# An antibody against a Halanaeroarchaeum DUF7513 protein

A phenylalanine ended the target's chain, offering a large aromatic ring beside a site made of strands and loops. The target was a DUF7513 domain-containing protein from Halanaeroarchaeum, and the binder was an antibody Fv. Every structure and binding outcome here came from computation, and nothing was measured.

Target sequence: MTNSFLFGIGFRSKTPSFDPDQEIELMVTGKTDEGYIARVGDSILHIEDAPGGAVDTRIRARVIDFDDETHRGTARYIETIGESSF

Starting antibody: VH: EVQLQQSGGELAKPGASVKMSCKSSGYTSTNNFMHWAKQAAGAGLEWIGYINPDIGIIAYNAAFKGKATLAADKSSSTAYMAAAALTSEDSAVYYCARQGDDGYLYWGQGTTLTVSS VL: DVLMTQAPLTLPVSLGDQASISCRSSQALLYSEGNTYLEWYLQKPGQSPALLIYKASNRASGVPDRFSGSGSGTDFTLKISRVEAEDLGVYYCFQLQYSPYTFGGGTKLEIK

Predicted starting complex, target first:
Amino acid sequence: MTNSFLFGIGFRSKTPSFDPDQEIELMVTGKTDEGYIARVGDSILHIEDAPGGAVDTRIRARVIDFDDETHRGTARYIETIGESSF
Amino acid sequence: EVQLQQSGGELAKPGASVKMSCKSSGYTSTNNFMHWAKQAAGAGLEWIGYINPDIGIIAYNAAFKGKATLAADKSSSTAYMAAAALTSEDSAVYYCARQGDDGYLYWGQGTTLTVSS
Amino acid sequence: DVLMTQAPLTLPVSLGDQASISCRSSQALLYSEGNTYLEWYLQKPGQSPALLIYKASNRASGVPDRFSGSGSGTDFTLKISRVEAEDLGVYYCFQLQYSPYTFGGGTKLEIK
């Protein structure tokens, strides 16, 4: 075990985890053949129901599911907060 | 070793808003999650949420949705929490907390908010 | 939400006694990548909380070895083998396995 790894609250900084029904704010970072995605560190959420032109917008979304082993999940778009800045 | 310096105490009237700050200093952690917690007088601690501006994520405890707003300014290493539509139930000490690269959690000294008529 | 229940609420002890504080979660804190994200904090009067134990059983740097954490699933325990005057304060358990992250209600350690 190395002391360089984070313990406690910050452990998930590279692969953040999400729970169903959690509301989060994130940036839509891309679009694939299957729809919009948000990359959060090394975790990826597929964004359902995002409006056209969503890439590079900050949105509020509700998590539908998330797999801690693959660090992949889905979330449903709720509303656009703005175009940038956290 | 990370140090967190929070802004000074606030006295506010019901219905007002406040914005408090939490400035990081010392060596920079690769973990940029900043957490916020509330501790009302004579009560325990409640987790409010976190922000990480490097990876573009904010999460809220549903109990604070619409009450608390988190923000950060990376250029000044400062995180912010705003609270709106204040009531006496918002009177509390508010803490920020951040994990350092050594794996330990560092807490700010707390900002006391008093809401009274 | 995962409810964290601590017992006892108040724990009066004499200096040198062993103290034991219980924390029970309303649902199991299952291993994620080999870890149980359960922490223990001490808040001394007038101070911010300070980390004692992380991942259920690991002492934070600088924490005396008289503090030990144990447990898994829904049942967790903090033990102090010989209470000293500097141990006075309120102890909190905290889970960060499942959002929203939640604290126990606290256990006040008092010297008789």

Numbering ran sequentially along each chain, not by an antibody scheme. Below, antibody residues are marked heavy or light, and unmarked residues are the target's.

In the starting model, heavy Ile58 of CDR-H2 touched that terminal Phe86 and formed a backbone hydrogen bond with Glu25. Heavy Ile55 and heavy Ile57 lay against a hydrophobic patch around Val40, heavy Lys65 made a salt bridge with Glu23, and CDR-L3 reached Asp19 and Gln22.

## CDR-H2 and the patch around Val40

The first candidate, heavy p.Tyr50Phe + light p.Tyr54Pro, left the antibody a weaker predicted binder. Heavy Tyr50 in CDR-H2 had only brushed Phe18 and Gln22, and light Tyr54 in the framework had no consistent contact. The variant could not be placed reliably, so contacts could not distinguish the loss of a hydroxyl from the backbone constraint of proline. The starting design remained the running best.

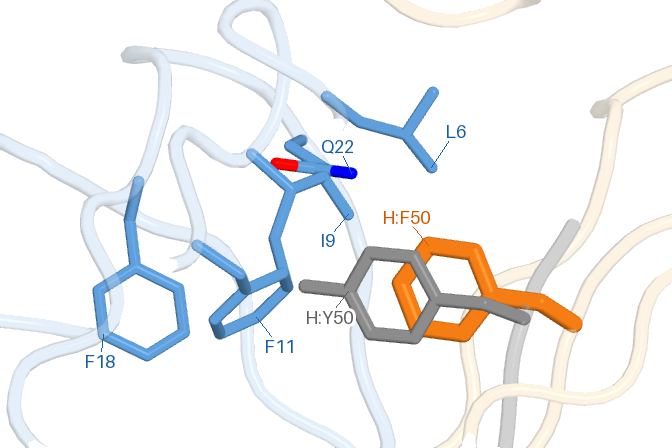
Heavy p.Tyr50Phe is shown with Phe18 and Gln22, the old side chain in gray, the new one in orange and target residues in blue. Here and below, any dashes link polar atoms that lie close in one sampled model; the text goes by what most predictions agree on, which may be fewer bonds.

The heavy p.Ile55Phe variant was set against the running best, and its predicted binding was superior. Isoleucine at this CDR-H2 position had contacted Pro16, Val40 and Gly41; phenylalanine kept these and added Ser13, suggesting that a broad ring covered the patch better. The pose shifted, bringing heavy Ile51 and heavy Pro53 onto Phe86 and giving the heavy Gly56 backbone a hydrogen bond to Arg58, although heavy Ile57 lost Ile24. The substitution was carried forward.

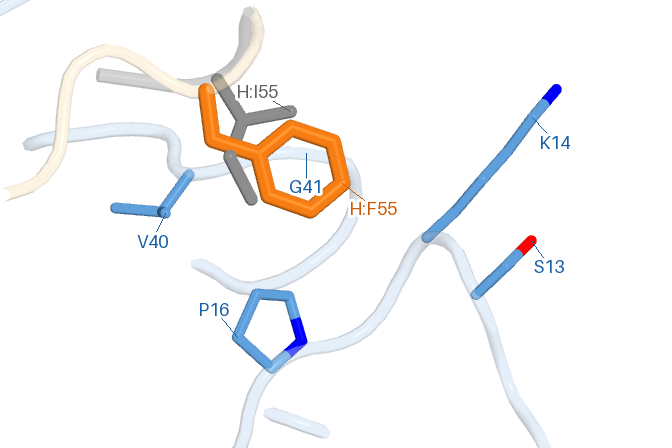
Heavy p.Ile55Phe is shown with Ser13, Pro16, Val40 and Gly41.

Introduced into the running best, heavy p.Ile51Gln + heavy p.Ile57Arg produced a large loss in predicted binding. Heavy Ile51 had rested on Phe86, and heavy Ile57 on Phe18 and Val40. No dependable pose emerged, and the pair was dropped. Polar and charged groups probably suited these hydrophobic partners poorly, but neither substitution could be blamed alone.

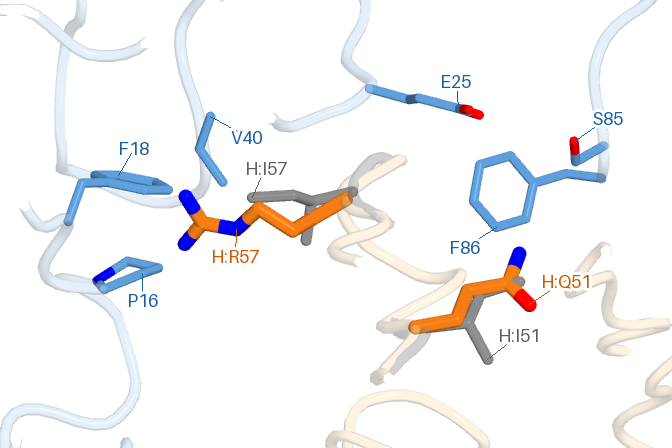
Heavy p.Ile51Gln + heavy p.Ile57Arg is overlaid on the earlier design's pose, with Phe18, Val40 and Phe86.

It seemed from the prediction that heavy p.Ile57Phe bound far less strongly than the running best, and it too was dropped. Isoleucine had fitted against Phe18 and Val40, whereas the variant's placement was uncertain. Since phenylalanine is also hydrophobic, size and shape apparently mattered here.

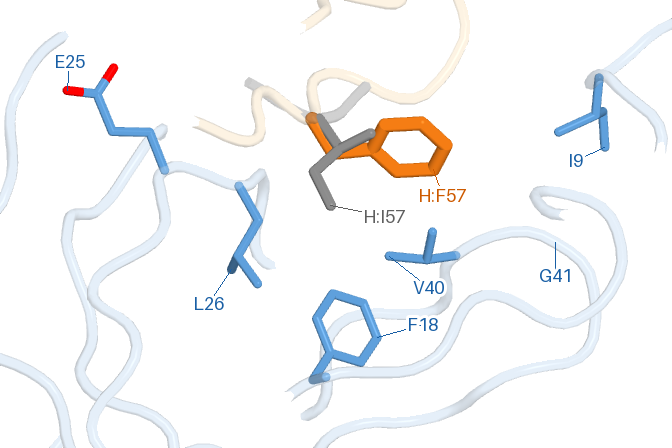
Heavy p.Ile57Phe is shown with Phe18, Leu26 and Val40.

As far as predicted binding went, heavy p.Tyr50Thr was neutral. Tyrosine had grazed Gln22, while the smaller threonine met Phe11 in a shifted pose, as did heavy Asn31, heavy Trp47 and light Tyr101. The bond from heavy Gly56 to Arg58 disappeared, perhaps offsetting those gains. Tyrosine stayed.

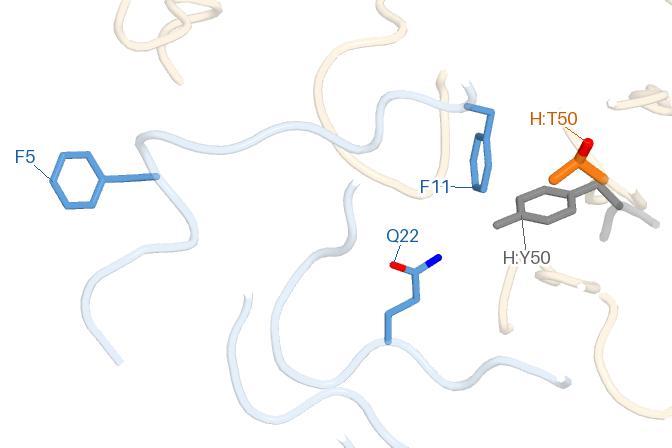
Heavy p.Tyr50Thr is shown with Phe5, Phe11 and Gln22.

## The target's N-terminal stretch and Asp19

In terms of predicted binding, light p.Tyr37Leu was neither a gain nor a loss. The CDR-L1 tyrosine had leaned on Phe7, and leucine found no regular partner. As the pose moved, heavy Phe33 reached Ser13 and heavy Gln99 settled against Ile9, which may have compensated. The running best was unchanged.

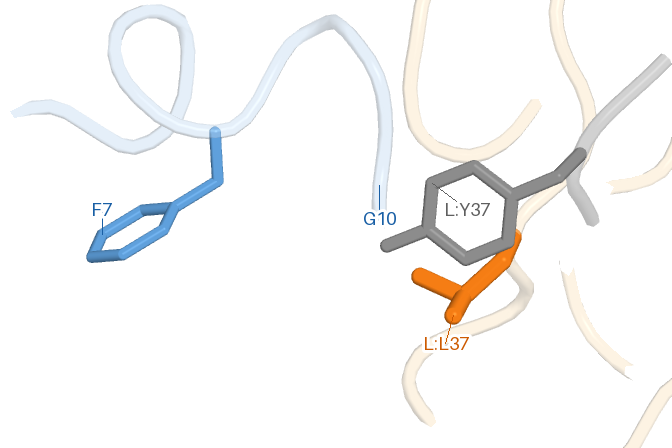
Light p.Tyr37Leu is shown with Phe7 and Gly10.

Heavy p.Phe33Tyr left the antibody an equally good binder in the model. This CDR-H1 phenylalanine had lacked a consistent contact in the running best. Tyrosine, with its extra hydroxyl, hydrogen-bonded to the Gly10 backbone and touched Phe11, while heavy Tyr104 gained Leu6. The added contacts brought no evident benefit, and the substitution was not kept.

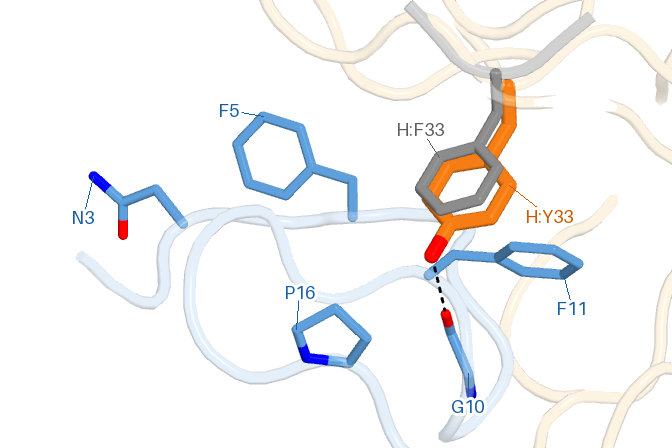
Heavy p.Phe33Tyr is shown with Gly10 and Phe11.

When light p.Ser99Phe was set against the running best, its computed binding proved superior. Serine in CDR-L3 had touched Gln22 and made a backbone hydrogen bond to Asp19. Phenylalanine preserved both and also lay against Asp19, so it plausibly added buried surface at no cost to the bond. The pose adjusted, heavy Gln99 gained Gly8, and this candidate became the running best.

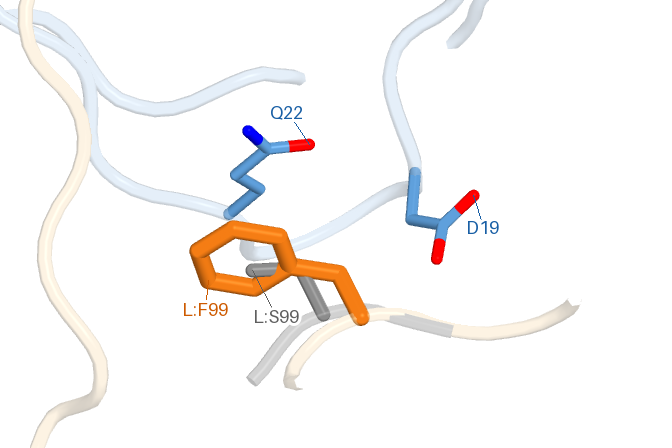
Light p.Ser99Phe is shown with Asp19 and Gln22.

## Around CDR-H3 and CDR-L1

Added to the running best, heavy p.Gln99Glu + light p.Tyr31His produced a gain in predicted binding. Heavy Gln99 in CDR-H3 had contacted Gly8 and hydrogen-bonded to the Ile9 backbone, whereas the charged glutamate only skimmed Ile9 and Phe11. In CDR-L1, light His31 reached Phe5, where tyrosine had lacked a partner.

In the new pose, heavy Tyr50 hydrogen-bonded to Gln22, heavy Ile57 regained Ile24, and heavy Ala72 paired its backbone with that of Ser85. The benefit may have come from this wider rearrangement. Both substitutions were carried forward, their separate roles unresolved.

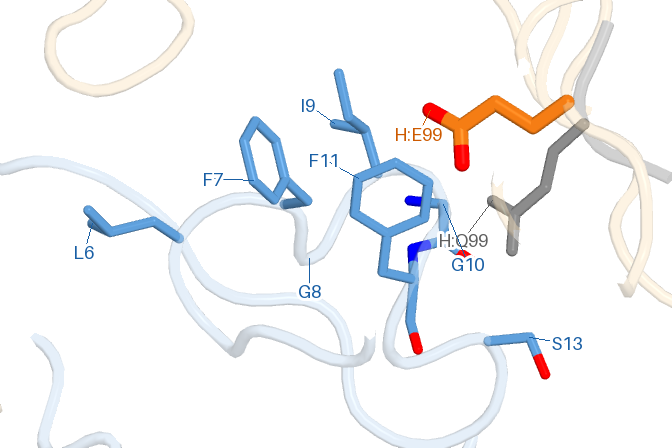
Heavy p.Gln99Glu is shown with Gly8, Ile9 and Phe11.

The heavy p.Gly103Tyr variant seemed, as modelled, to bind less strongly than the running best. The CDR-H3 glycine had made no lasting contact, and tyrosine reached Gly10. However, the pose shifted and the heavy chain lost hydrogen bonds to Gln22, Arg58 and Ser85. Accommodating the ring may have cost more than it returned, and glycine stayed.

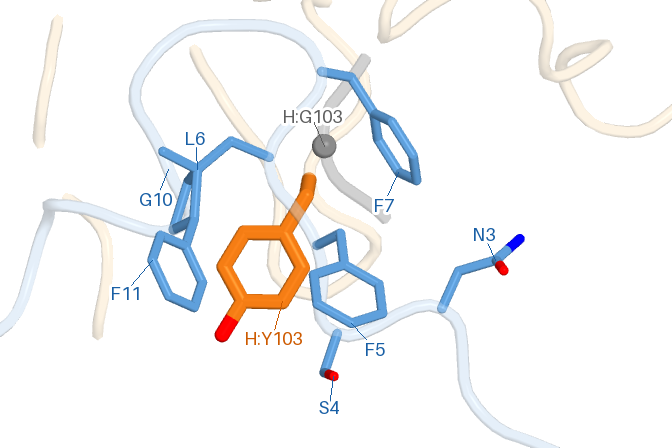
Heavy p.Gly103Tyr is shown with Phe7, Gly10 and Phe11.

As far as predicted binding went, heavy p.His35Asn + light p.Tyr37Met was detrimental. Neither histidine nor asparagine at this CDR-H1 position held on to the target. Light Tyr37 had by now rested on Leu6, while the flexible methionine merely brushed Ile9. The accompanying shift separated heavy Ile57 from Ile24 and broke the bond from heavy Ala72 to Ser85, a possible source of the loss. The pair was discarded.

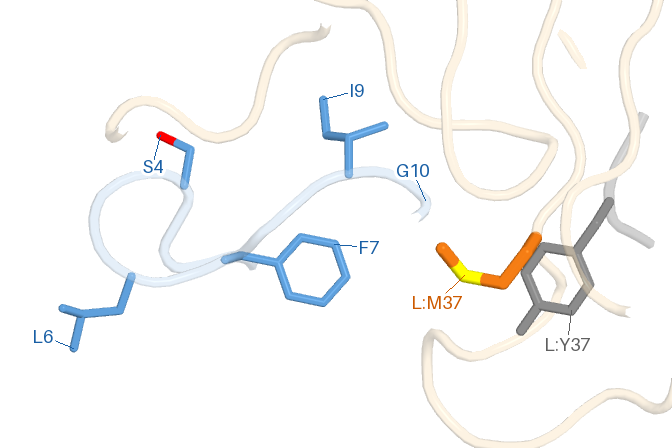
Light p.Tyr37Met is shown with Leu6 and Ile9.

In terms of computed binding, heavy p.Phe55Ile + heavy p.Glu99Gln, which restored two starting residues, was a step backward. Heavy Ile55 kept most of the ring's partners but missed Lys14, and heavy Gln99 contacted Phe7 in place of glutamate's glancing contacts. New interactions formed with Phe11, Ser13 and Arg60, but CDR-H2 lost contacts with Phe86, Arg58 and Ile24. This fitted the earlier preference for heavy Phe55 without isolating either reversal, and neither was kept.

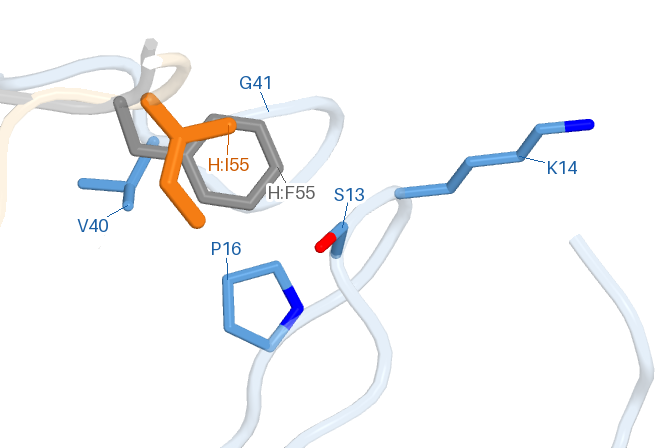
Heavy p.Phe55Ile is shown with Lys14, Pro16 and Val40.

## CDR-L3 beside Asp19

Light p.Tyr98Lys left the antibody a stronger predicted binder and was carried forward. Both tyrosine and lysine only grazed Asp19, so the contacts did not explain the gain. Longer-range attraction between the positive lysine and the negative aspartate was one possibility, though no salt bridge appeared.

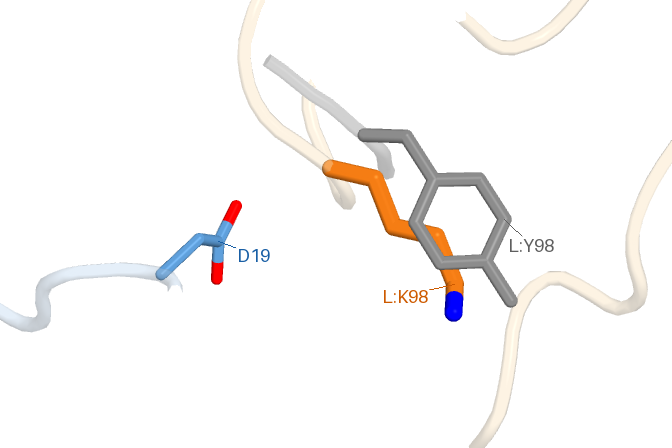
Light p.Tyr98Lys is shown with Asp19.

## The Glu25 strand and Phe86

Heavy p.Gly56Ile + heavy p.Asp101His was set against the running best, and its predicted binding was indistinguishable. In CDR-H2, heavy Ile56 exchanged glycine's backbone bond to Arg58 for hydrophobic contact with Met27 and Phe86, possibly an even trade. Heavy position 101 in CDR-H3 had no consistent partner in either form. Heavy Phe33 gained Pro16 and heavy Ile57 lost Ile24 as the pose moved. The pair was not adopted.

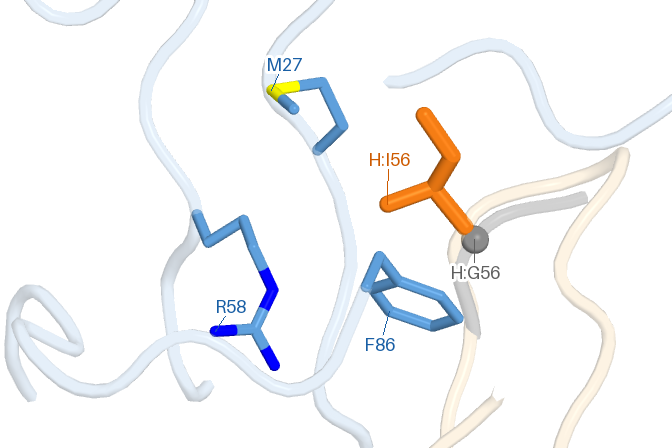
Heavy p.Gly56Ile is shown with Met27, Arg58 and Phe86.

Introduced into the running best, heavy p.Ile58Lys produced a large loss in predicted binding and was rejected. Locally little changed: lysine kept the backbone bond to Glu25 and still touched Glu25 and Phe86. Yet the pose shifted, and framework residues heavy Leu70, heavy Ala71 and heavy Ala72 lost their interactions with Ser85. A branched, nonpolar side chain may have supported the target's tail better than a long, charged one.

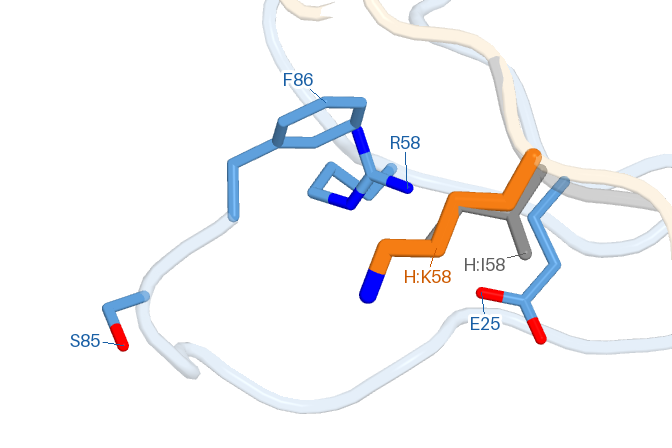
Heavy p.Ile58Lys is shown with the target's Glu25, Arg58, Ser85 and Phe86.

It seemed from the model that heavy p.Ile51Lys + light p.Tyr37Ala bound far less strongly than the running best. Heavy Lys51 lost isoleucine's contact with Phe86, heavy Pro53 and heavy Ile58 also left that ring, and heavy Leu70 lost its bond to Ser85. Light Ala37 met Phe11, where tyrosine had lately only brushed Leu6. Disruption around the target's tail was a plausible cause, although the substitutions were not tested separately. Neither was kept.

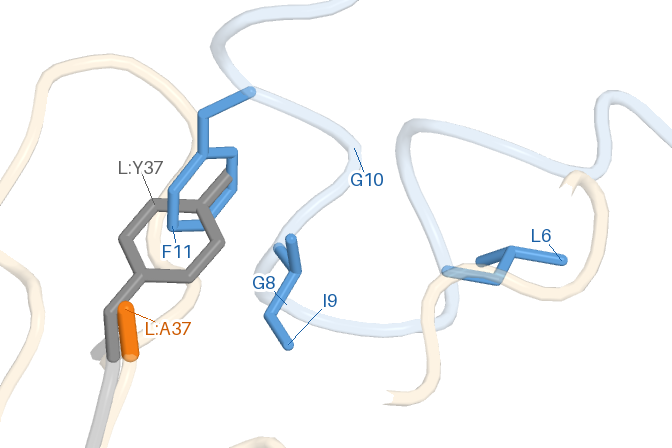
Light p.Tyr37Ala is shown with Leu6 and Phe11.

## The whole interface

The overall best carried heavy p.Ile55Phe + heavy p.Gln99Glu + light p.Tyr31His + light p.Tyr98Lys + light p.Ser99Phe. It was predicted to bind far better than the starting antibody, and its interface was modelled with confidence.

Final antibody: VH: EVQLQQSGGELAKPGASVKMSCKSSGYTSTNNFMHWAKQAAGAGLEWIGYINPDFGIIAYNAAFKGKATLAADKSSSTAYMAAAALTSEDSAVYYCAREGDDGYLYWGQGTTLTVSS VL: DVLMTQAPLTLPVSLGDQASISCRSSQALLHSEGNTYLEWYLQKPGQSPALLIYKASNRASGVPDRFSGSGSGTDFTLKISRVEAEDLGVYYCFQLQKFPYTFGGGTKLEIK

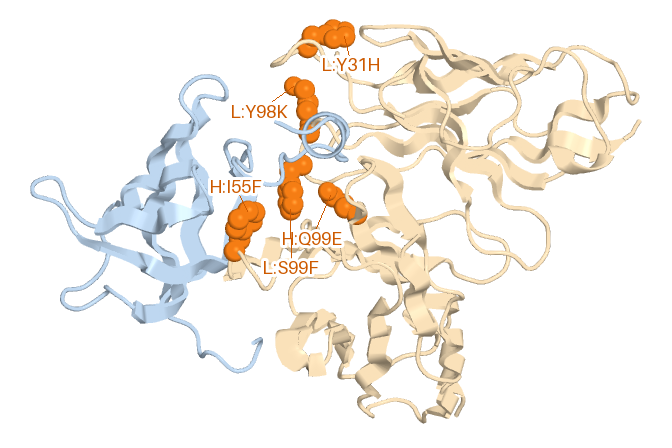
The final complex is shown with the target in pale blue, the antibody in pale orange and side chains that differ from the start as orange spheres.

The predictions favored an interface built on a hydrophobic CDR-H2. That meant an aromatic ring at heavy 55 over Pro16 and Val40, isoleucine at heavy 57 against Ile24, Leu26 and Val40, and isoleucines at heavy 51 and heavy 58 joining heavy Pro53 around Phe86. Backbone hydrogen bonds to Glu25, Arg58 and Ser85 framed this core, alongside the salt bridge from heavy Lys65 to Glu23. Near Asp19, the models preferred phenylalanine at light 99 and lysine at light 98, while heavy Glu99 and light His31 were favored as a pair.

The largest predicted losses came in candidates that put a ring at heavy 57 or replaced the core isoleucines with polar or charged residues. New contacts with the target's N-terminal stretch, which changed partners from pose to pose, were an unreliable guide. The predictions favored adding surface where existing side chains already met the target, while preserving the hold on Ser85 and Phe86.